# Substitutions in a minibinder against an anti-sigma factor antagonist

The target is the anti-sigma factor antagonist of Cryptosporangium phraense.

Target sequence: MSVDRRPQDCARPPVEHFLGEKSVGTEAGVVEDGIWRLDVSVHEGTAWLRPQGDLDMETSPSLIRTAQREFTAGARRVVIDLSRVTFVDSSGIGALVTLWRTIGETPSAFAIAAPSRAALSVLETTGIDALIARAEAMPDDRTPAPEPQA

Starting binder sequence: SLLEEAIKLIREFRAMVGEMSDSEKREILDAIADVFESAESSGESNKEVLVKAYEKIEPILIRIRKARQ

This is the structural model for those sequences.
Amino acid sequence: MSVDRRPQDCARPPVEHFLGEKSVGTEAGVVEDGIWRLDVSVHEGTAWLRPQGDLDMETSPSLIRTAQREFTAGARRVVIDLSRVTFVDSSGIGALVTLWRTIGETPSAFAIAAPSRAALSVLETTGIDALIARAEAMPDDRTPAPEPQA
Amino acid sequence: SLLEEAIKLIREFRAMVGEMSDSEKREILDAIADVFESAESSGESNKEVLVKAYEKIEPILIRIRKARQ
């Protein structure tokens, strides 16, 4: 019936790999068999972080560390694209709040984008969606360049 | 229950948020942040964290509502 993640439940590797050098848009998160993934790309001074999978106690530290590292490395803006998040618990909310508190201290420097239905449900229940700035979705590789506003 | 009371406060907050200034919204989110960051290290459930968060913001909401009168 539903898939059993037991046979594919590889041990989470140590984190010695994800803290790469300060490099442009390098993914620093840990990828595990539980479909967790953290994509990072930098466009025009904005670091877009797009987690995929569950945002919980095991995955939140990677999101926090990666976002803060991009900001410290010079990104003027960090946006968390929640479109591929399948589940969020209080640890996941805590991660977003931690980033808002640290990176968001700089005006306009922190936002969330495009929450999935699962993420939006939790954000709305907690009220967080009304308080953290919302950005439009990442400019997608599907559209090579958005229309100029002028 | 305590959770139901928290949910009622969230609903009241959401009804007010359109009238809040950016600094009022920030004050509320900062109070929520304190609770969620503490809970991250304490292992509290989603329910417990939510209840604590909205207990912290209730007096802030009351003050903001009074300021509008």

All structures and binding effects here are computed rather than measured, so they may be mistaken.

1. The first design changes the binder's Phe36 to Leu and is predicted to bind worse than the starting sequence, which remains the incumbent, or best design so far. Phe36, in helix 2, lays its ring against the target's Ser90, Ile93 and Gly94. With leucine, the binder cannot be placed reliably on the target. A smaller, branched side chain may cover this helical surface less well than a flat ring.

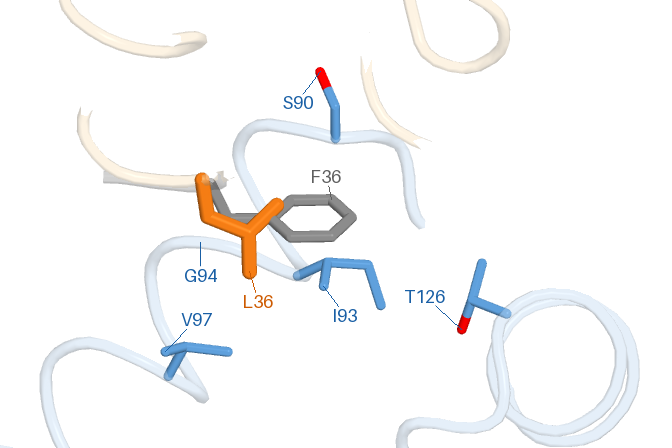
Phe36 to Leu, with the old side chain in gray, the new one in orange, and target residues Ser90, Ile93, Gly94, Val97 and Thr126 in blue. Here and below, any dashes link polar atoms that lie close in one sampled model; the text counts only contacts that most of the models share.

2. Changing Asp34 to Trp, also in helix 2, is predicted to be damaging. The aspartate forms a salt bridge with the target's Arg101, and the variant has no dependable binding geometry. Losing the negative charge is a plausible cause, though the bulk of tryptophan could also matter. Asp34 stays.

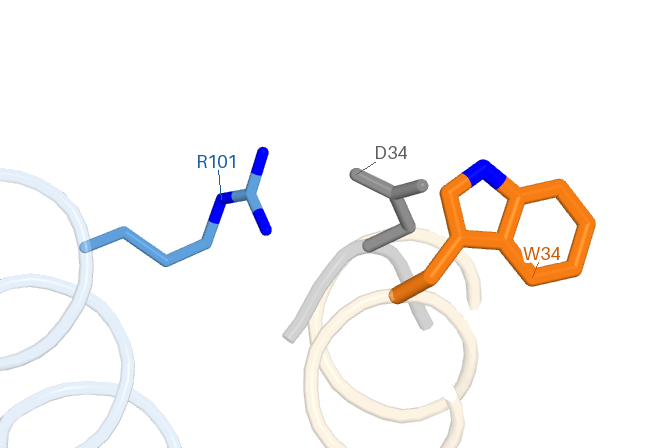
Asp34 to Trp, beside the target's Arg101.

3. The substitution of Glu40 to Thr in helix 2 is predicted to be tolerated, with no clear gain. Glutamate only grazes the target's Ile64, Ser91 and Thr98, and threonine is similarly marginal near Met57, Ser91 and Gly94. Elsewhere, binder residues Phe13 and Val17 lose contact with target Gly127 and Ala130, respectively. Position 40 seems peripheral, and the incumbent is kept.

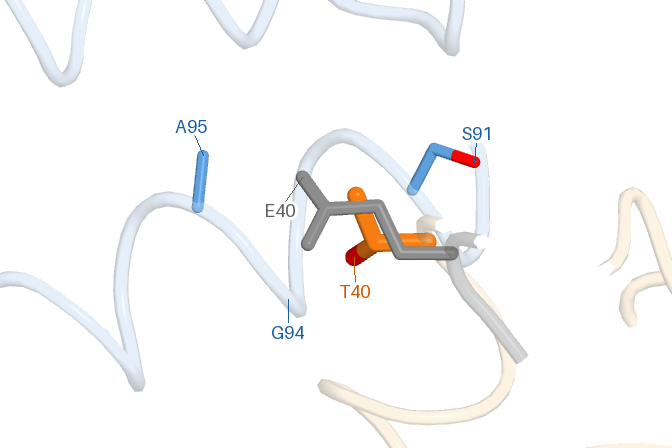
Glu40 to Thr near target Ser91, Gly94 and Ala95, with the old binder laid onto the new pose.

4. For Ala33 to Ile, the predicted effect is strongly negative. Ala33 sits in helix 2 with its methyl group against the target's Val97. No trustworthy complex emerges with isoleucine, which suggests that the helices approach too closely here for a larger, branched side chain. Alanine is retained.

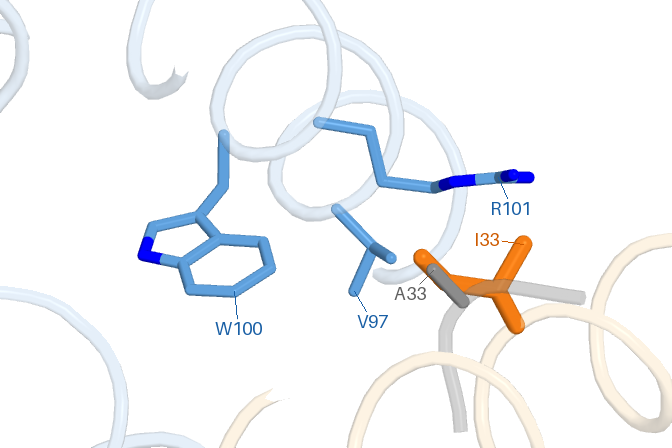
Ala33 to Ile, with target residues Val97, Trp100 and Arg101.

5. This design combines Phe13 to Leu, Arg14 to His and Ala33 to Glu, and is predicted to bind far worse. In helix 1 of the incumbent, Phe13 rests on target Gly127, Ala130 and Leu131, while Arg14 touches Glu124 and forms a salt bridge with Asp129. The variant's placement is uncertain. Losing that bridge or burying a charge against target Val97 could each be costly, but the effects cannot be separated, and none of the substitutions is kept.

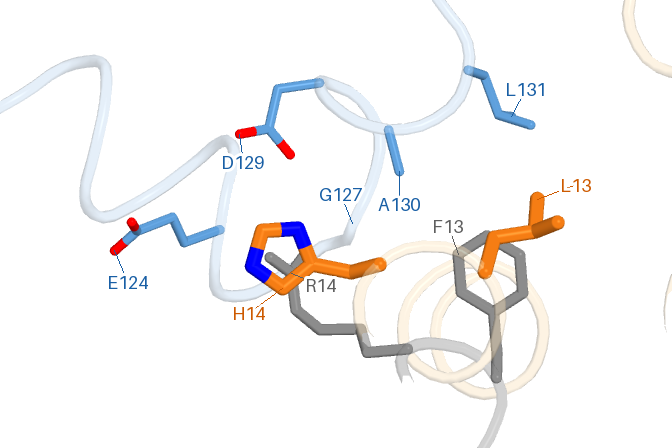
Arg14 to His and Phe13 to Leu, with target Glu124, Gly127, Asp129, Ala130 and Leu131.

6. Changing Phe36 to Gln has a negative predicted effect, so the incumbent stands. A flexible, polar amide replaces the ring that covers target Ser90, Ile93 and Gly94, and no reliable complex results. Since hydrophobic leucine also loses ground, the ring's size and shape probably matter beyond its greasiness.

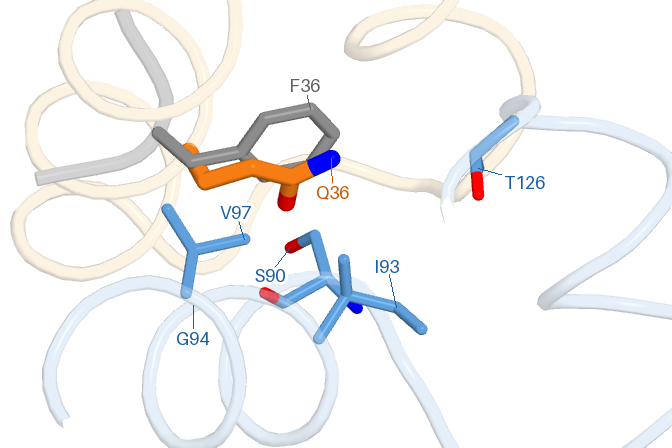
Phe36 to Gln, with target Ser90, Ile93, Gly94, Val97 and Thr126.

7. Together, Arg14 to Ile, Asp34 to Glu and Leu50 to Ala are predicted to be severely damaging and are dropped. Isoleucine cannot reproduce the salt bridge to target Asp129, glutamate lengthens the side chain that pairs with target Arg101, and alanine trims helix 3 where it meets target Thr126. The new contacts are too uncertain to read, and no one substitution can be blamed.

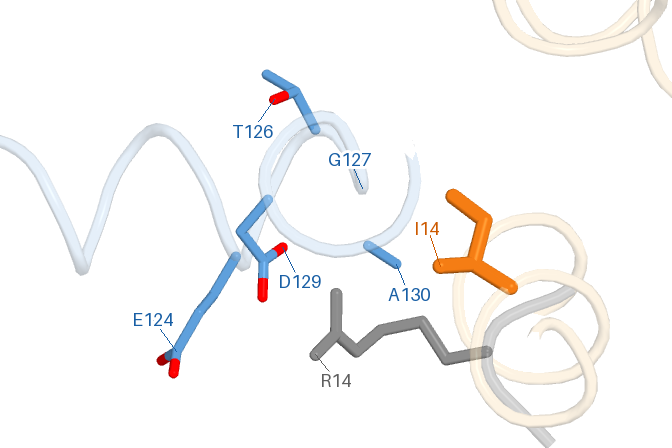
Arg14 to Ile near target Glu124, Gly127 and Asp129, with the variant laid onto the earlier design's pose.

8. With Phe36 to Tyr, the design is predicted to bind far better and becomes the incumbent. Tyrosine lies against the same target residues as phenylalanine: Ser90, Ile93 and Gly94. It preserves the ring and adds a hydroxyl that may suit the partly polar surroundings. No new hydrogen bond appears, however, so the contacts do not explain the size of the gain.

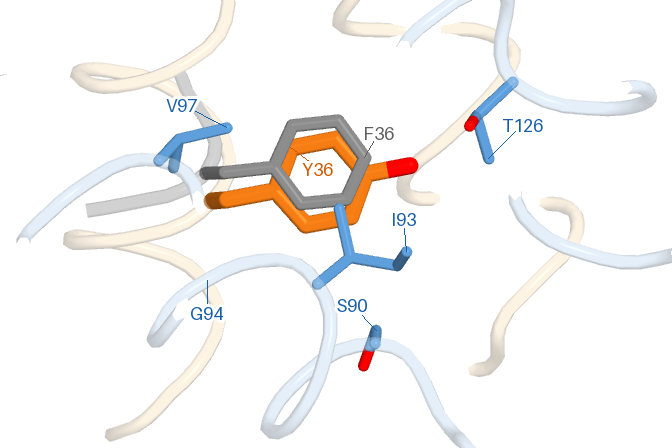
Phe36 to Tyr, with target Ser90, Ile93, Gly94, Val97 and Thr126.

9. Adding Arg14 to Met, Leu29 to Asn and Ile32 to Met has a strongly negative predicted effect. In the incumbent, Arg14 pairs with target Asp129, and in helix 2, Leu29 nestles against target Trp100 and Leu131 while Ile32 meets Ile128. The variant finds no convincing position. A polar asparagine in this hydrophobic patch is one suspect and the lost salt bridge another, but neither is tested alone here. All three substitutions are discarded.

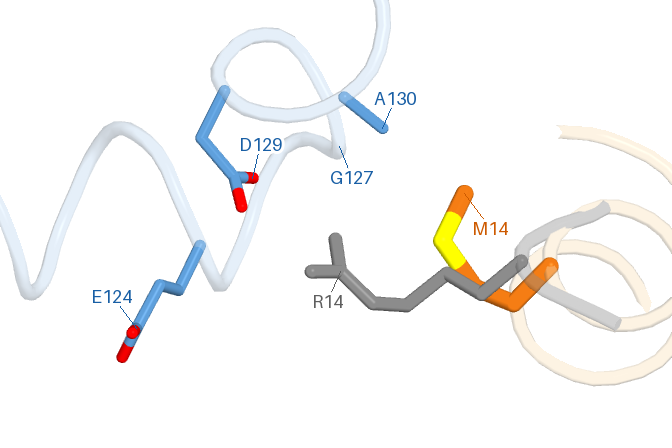
Arg14 to Met near target Glu124, Gly127, Asp129 and Ala130, with the variant laid onto the earlier design's pose.

10. Phe13 to Gln is predicted to leave binding about the same. The ring's contacts with target Gly127, Ala130 and Leu131 give way to a hydrogen bond to the Gly127 backbone. The binder's Arg14 gains contact with target Glu124, including a hydrogen bond to its backbone, and Leu29 reaches target Ile132, while Val17 loses target Ala130. These gains and losses may roughly cancel. The incumbent keeps Phe13.

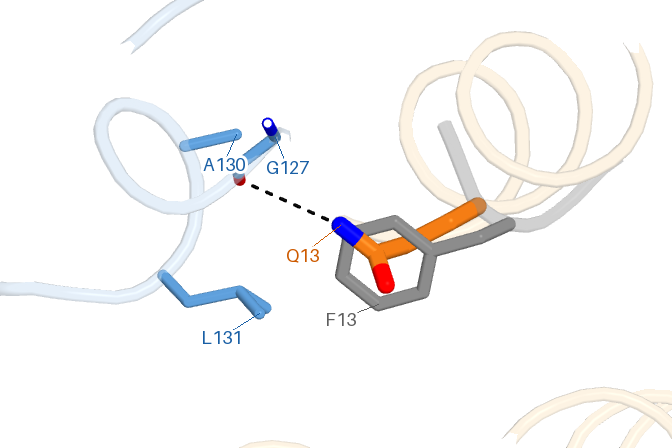
Phe13 to Gln, with target Gly127, Ala130 and Leu131.

11. The substitution of Lys47 to Asp, in helix 3, is predicted to be advantageous. Neither side chain holds a lasting contact with the target, but the binder's Leu29 now touches target Ile132, and Leu50 touches target Thr125. The benefit may be indirect, perhaps through a small change in how the helices sit. Asp47 joins Tyr36 in the new incumbent.

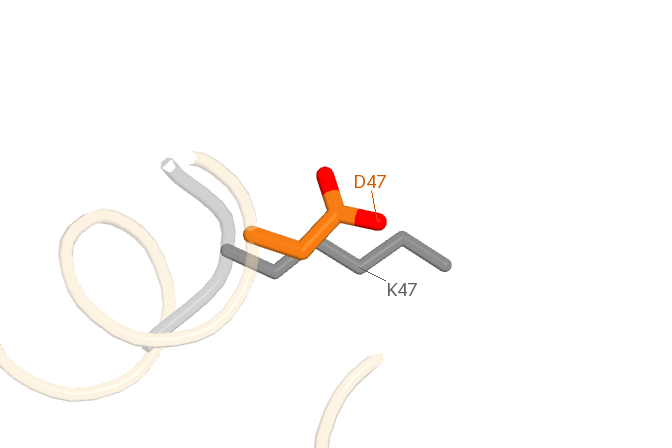
Lys47 to Asp, with no target residue close enough to be drawn.

12. A design changing Lys25 to Arg in helix 2 is predicted to bind worse, and lysine stays. Both side chains are positive, and both lean on the target's Leu131, so the contacts offer no explanation. Even a conservative exchange can carry a predicted cost.

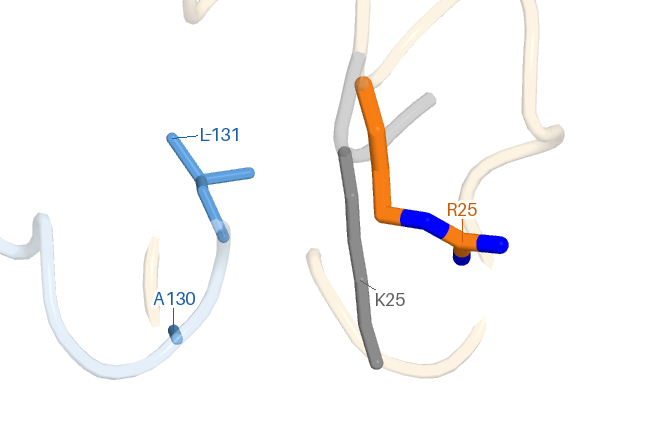
Lys25 to Arg, beside target Ala130 and Leu131.

13. Ile10 to Leu, Asp30 to His and Tyr54 to Trp, one in each helix, together have a strongly positive predicted effect. Leu10 settles against target Thr125, which isoleucine only brushes. His30 trades the salt bridge with target Arg101 for a hydrogen bond, while keeping a backbone hydrogen bond with that residue and contact with Trp100. Tyr54 only skims target Thr125, Thr126 and Gly127 in the incumbent, whereas Trp54 rests on Thr126 and hydrogen bonds to the Thr125 backbone, as its indole NH is suited to do. The binder's Ile28 and Tyr36 also gain contacts with target Leu131 and Thr126, respectively. A closer overall fit is a reasonable explanation, though no single substitution can take the credit. All three pass into the new incumbent.

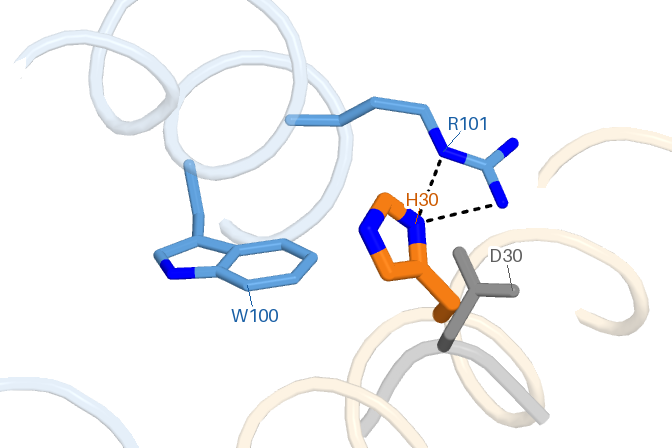
Asp30 to His, with target Trp100 and Arg101.

14. Changing Tyr36 to Gln is predicted to be highly damaging. The incumbent's tyrosine spans target Ser90, Ile93 and Thr126, whereas glutamine leaves the complex poorly defined. This agrees with designs 1 and 6 in suggesting that the site needs an aromatic ring, and that a polar tip alone is not enough. Tyr36 is retained.

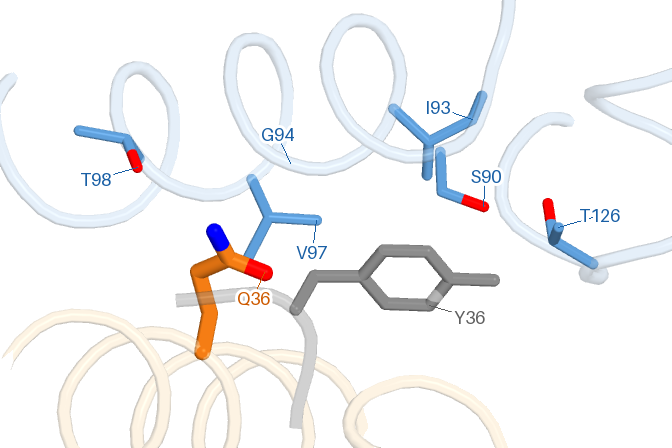
Tyr36 to Gln, with target Ser90, Ile93, Gly94, Val97, Thr98 and Thr126.

15. The design with Leu10 to Phe, Arg14 to Asp and Val49 to Phe is predicted to bind far worse and is set aside. In the incumbent, Leu10 contacts target Thr125, Arg14 bonds to target Asp129 and the Glu124 backbone, and Val49 in helix 3 just reaches target Ser90. The variant cannot be positioned with confidence. Aspartate may repel Asp129, and either new ring may crowd the interface, but their shares are unknown.

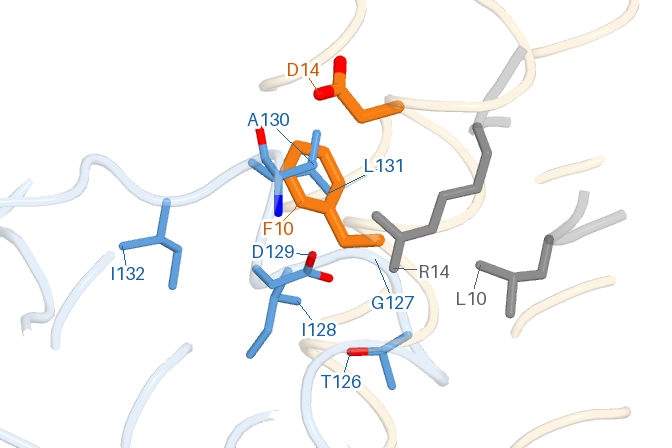
Arg14 to Asp and Leu10 to Phe beside target residues Thr126 through Ile132, with the variant laid onto the earlier design's pose.

16. For Leu50 to Gln, the predicted effect is negative. Leucine fits against target Thr125 and Thr126, while glutamine instead hydrogen bonds to the Thr125 backbone. The binder's His30 also gains a hydrogen bond to target Glu105. The new bonds apparently fail to repay the lost packing, perhaps because polar groups must shed water to form them. Leu50 stays.

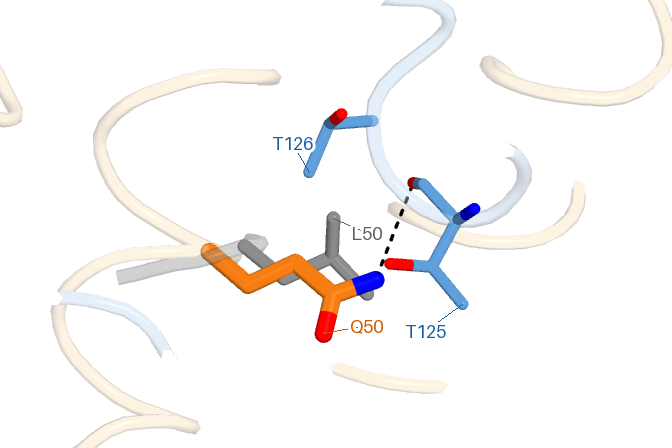
Leu50 to Gln, with target Thr125 and Thr126.

17. Phe13 to Met is predicted to be damaging and is not carried forward. Methionine keeps contact with target Gly127 and Leu131 but loses Ala130. The binder's Arg14 also loses its hydrogen bond to the target's Glu124 backbone, although Tyr36 regains target Gly94. One reading is that methionine gives up some of the ring's coverage without the compensating hydrogen bond that glutamine supplies in design 10.

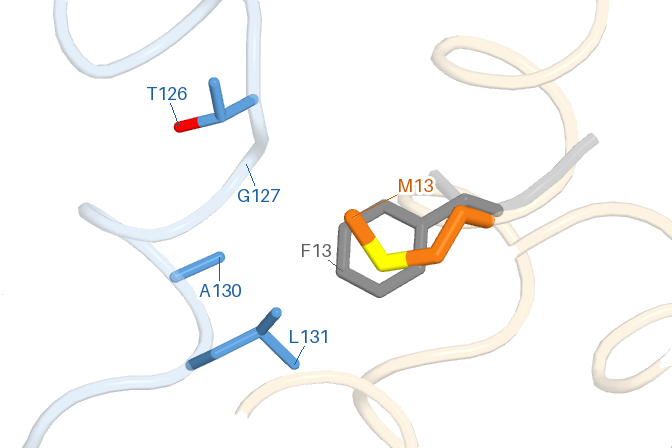
Phe13 to Met, with target Thr126, Gly127, Ala130 and Leu131.

18. With Arg14 to Tyr, the predicted effect is about neutral, and the incumbent is unchanged. Arginine's salt bridge to target Asp129 and hydrogen bond to the Glu124 backbone are replaced by a hydrogen bond to Asp129 and contact with Gly127. Binder residues Ala33 and Leu50 lose touch with target Arg101 and Thr126, respectively. A positive charge thus seems dispensable here, at least when the replacement still engages Asp129.

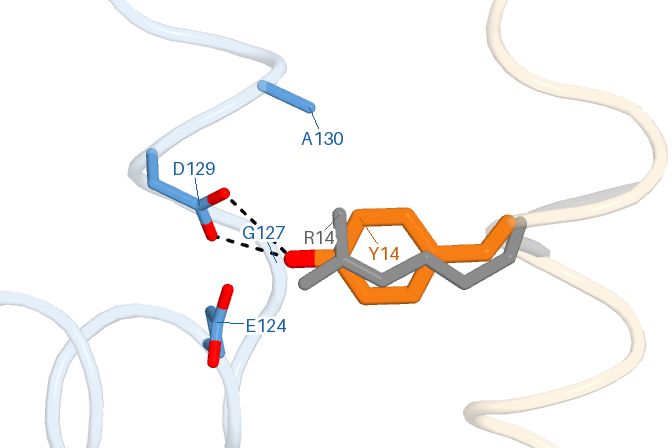
Arg14 to Tyr, with target Glu124, Gly127, Asp129 and Ala130.

19. Combining Lys25 to Leu, Ile32 to Asn and Asn46 to Thr gives a design predicted to bind far worse. In the incumbent, Lys25 and Ile32 meet target Leu131 and Ile128, respectively. Asn46, in helix 3, touches target Asp89 and hydrogen bonds to both the backbone and side chain of Ser90. No reliable arrangement emerges for the variant. Threonine may be unable to make those bonds, and asparagine may be too polar for Ile128, but neither effect is isolated. The incumbent stands.

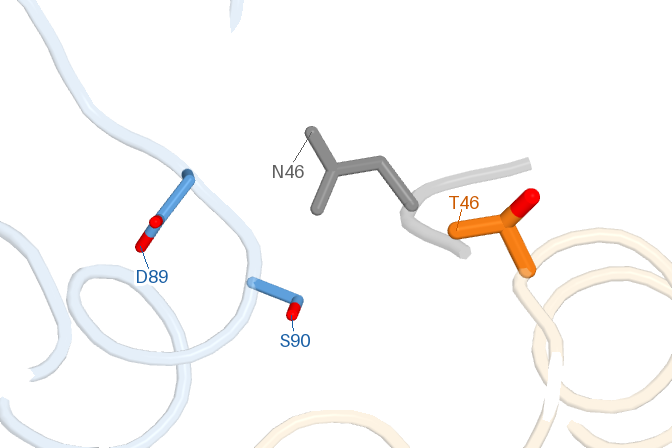
Asn46 to Thr near target Asp89 and Ser90, with the variant laid onto the earlier design's pose.

The best design overall is design 13, which carries Ile10 to Leu, Asp30 to His, Phe36 to Tyr, Lys47 to Asp and Tyr54 to Trp. It is predicted to bind far better than the starting binder, and its interface is modelled with confidence.

Final binder sequence: SLLEEAIKLLREFRAMVGEMSDSEKREILHAIADVYESAESSGESNDEVLVKAWEKIEPILIRIRKARQ

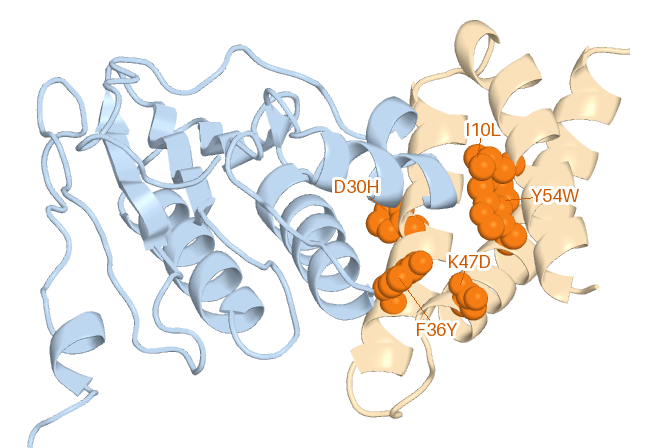
The whole final complex, with the target in pale blue, the binder in pale orange and the side chains that differ from the start as orange spheres.

The predictions favor a binder whose helix 2 carries the center of the interface. The clearest preference is for an aromatic ring at position 36, with tyrosine the best of those tried, against target Ser90, Ile93 and Thr126. Position 33 favors a small side chain opposite target Val97, and position 34 favors aspartate over tryptophan beside target Arg101. In the final model, the binder's His30 and Glu37 also bond to Arg101, while hydrophobic Ile28, Leu29 and Ile32 cover the target patch of Trp100, Ile128, Leu131 and Ile132, though none of these positions is tested alone.

On the flanking helices, the predictions favor leucines at 10 and 50 and tryptophan at 54 around target Thr125 and Thr126, with Leu10 and Trp54 supported only as a group with His30. Position 13 accepts phenylalanine or a hydrogen-bonding glutamine, and position 14 accepts arginine or tyrosine as a partner for target Asp129. The binder's Asn46 supplies modelled hydrogen bonds to target Ser90, while the preferences for aspartate at 47 and lysine over arginine at 25 lack a direct structural explanation.

The predictions argue against removing the ring at 36, placing a bulky residue at 33 or 34, and using methionine at 13 or glutamine at 50. Less directly, they also disfavor polar residues at 29 and 32, and combinations that disturb several established contacts at once.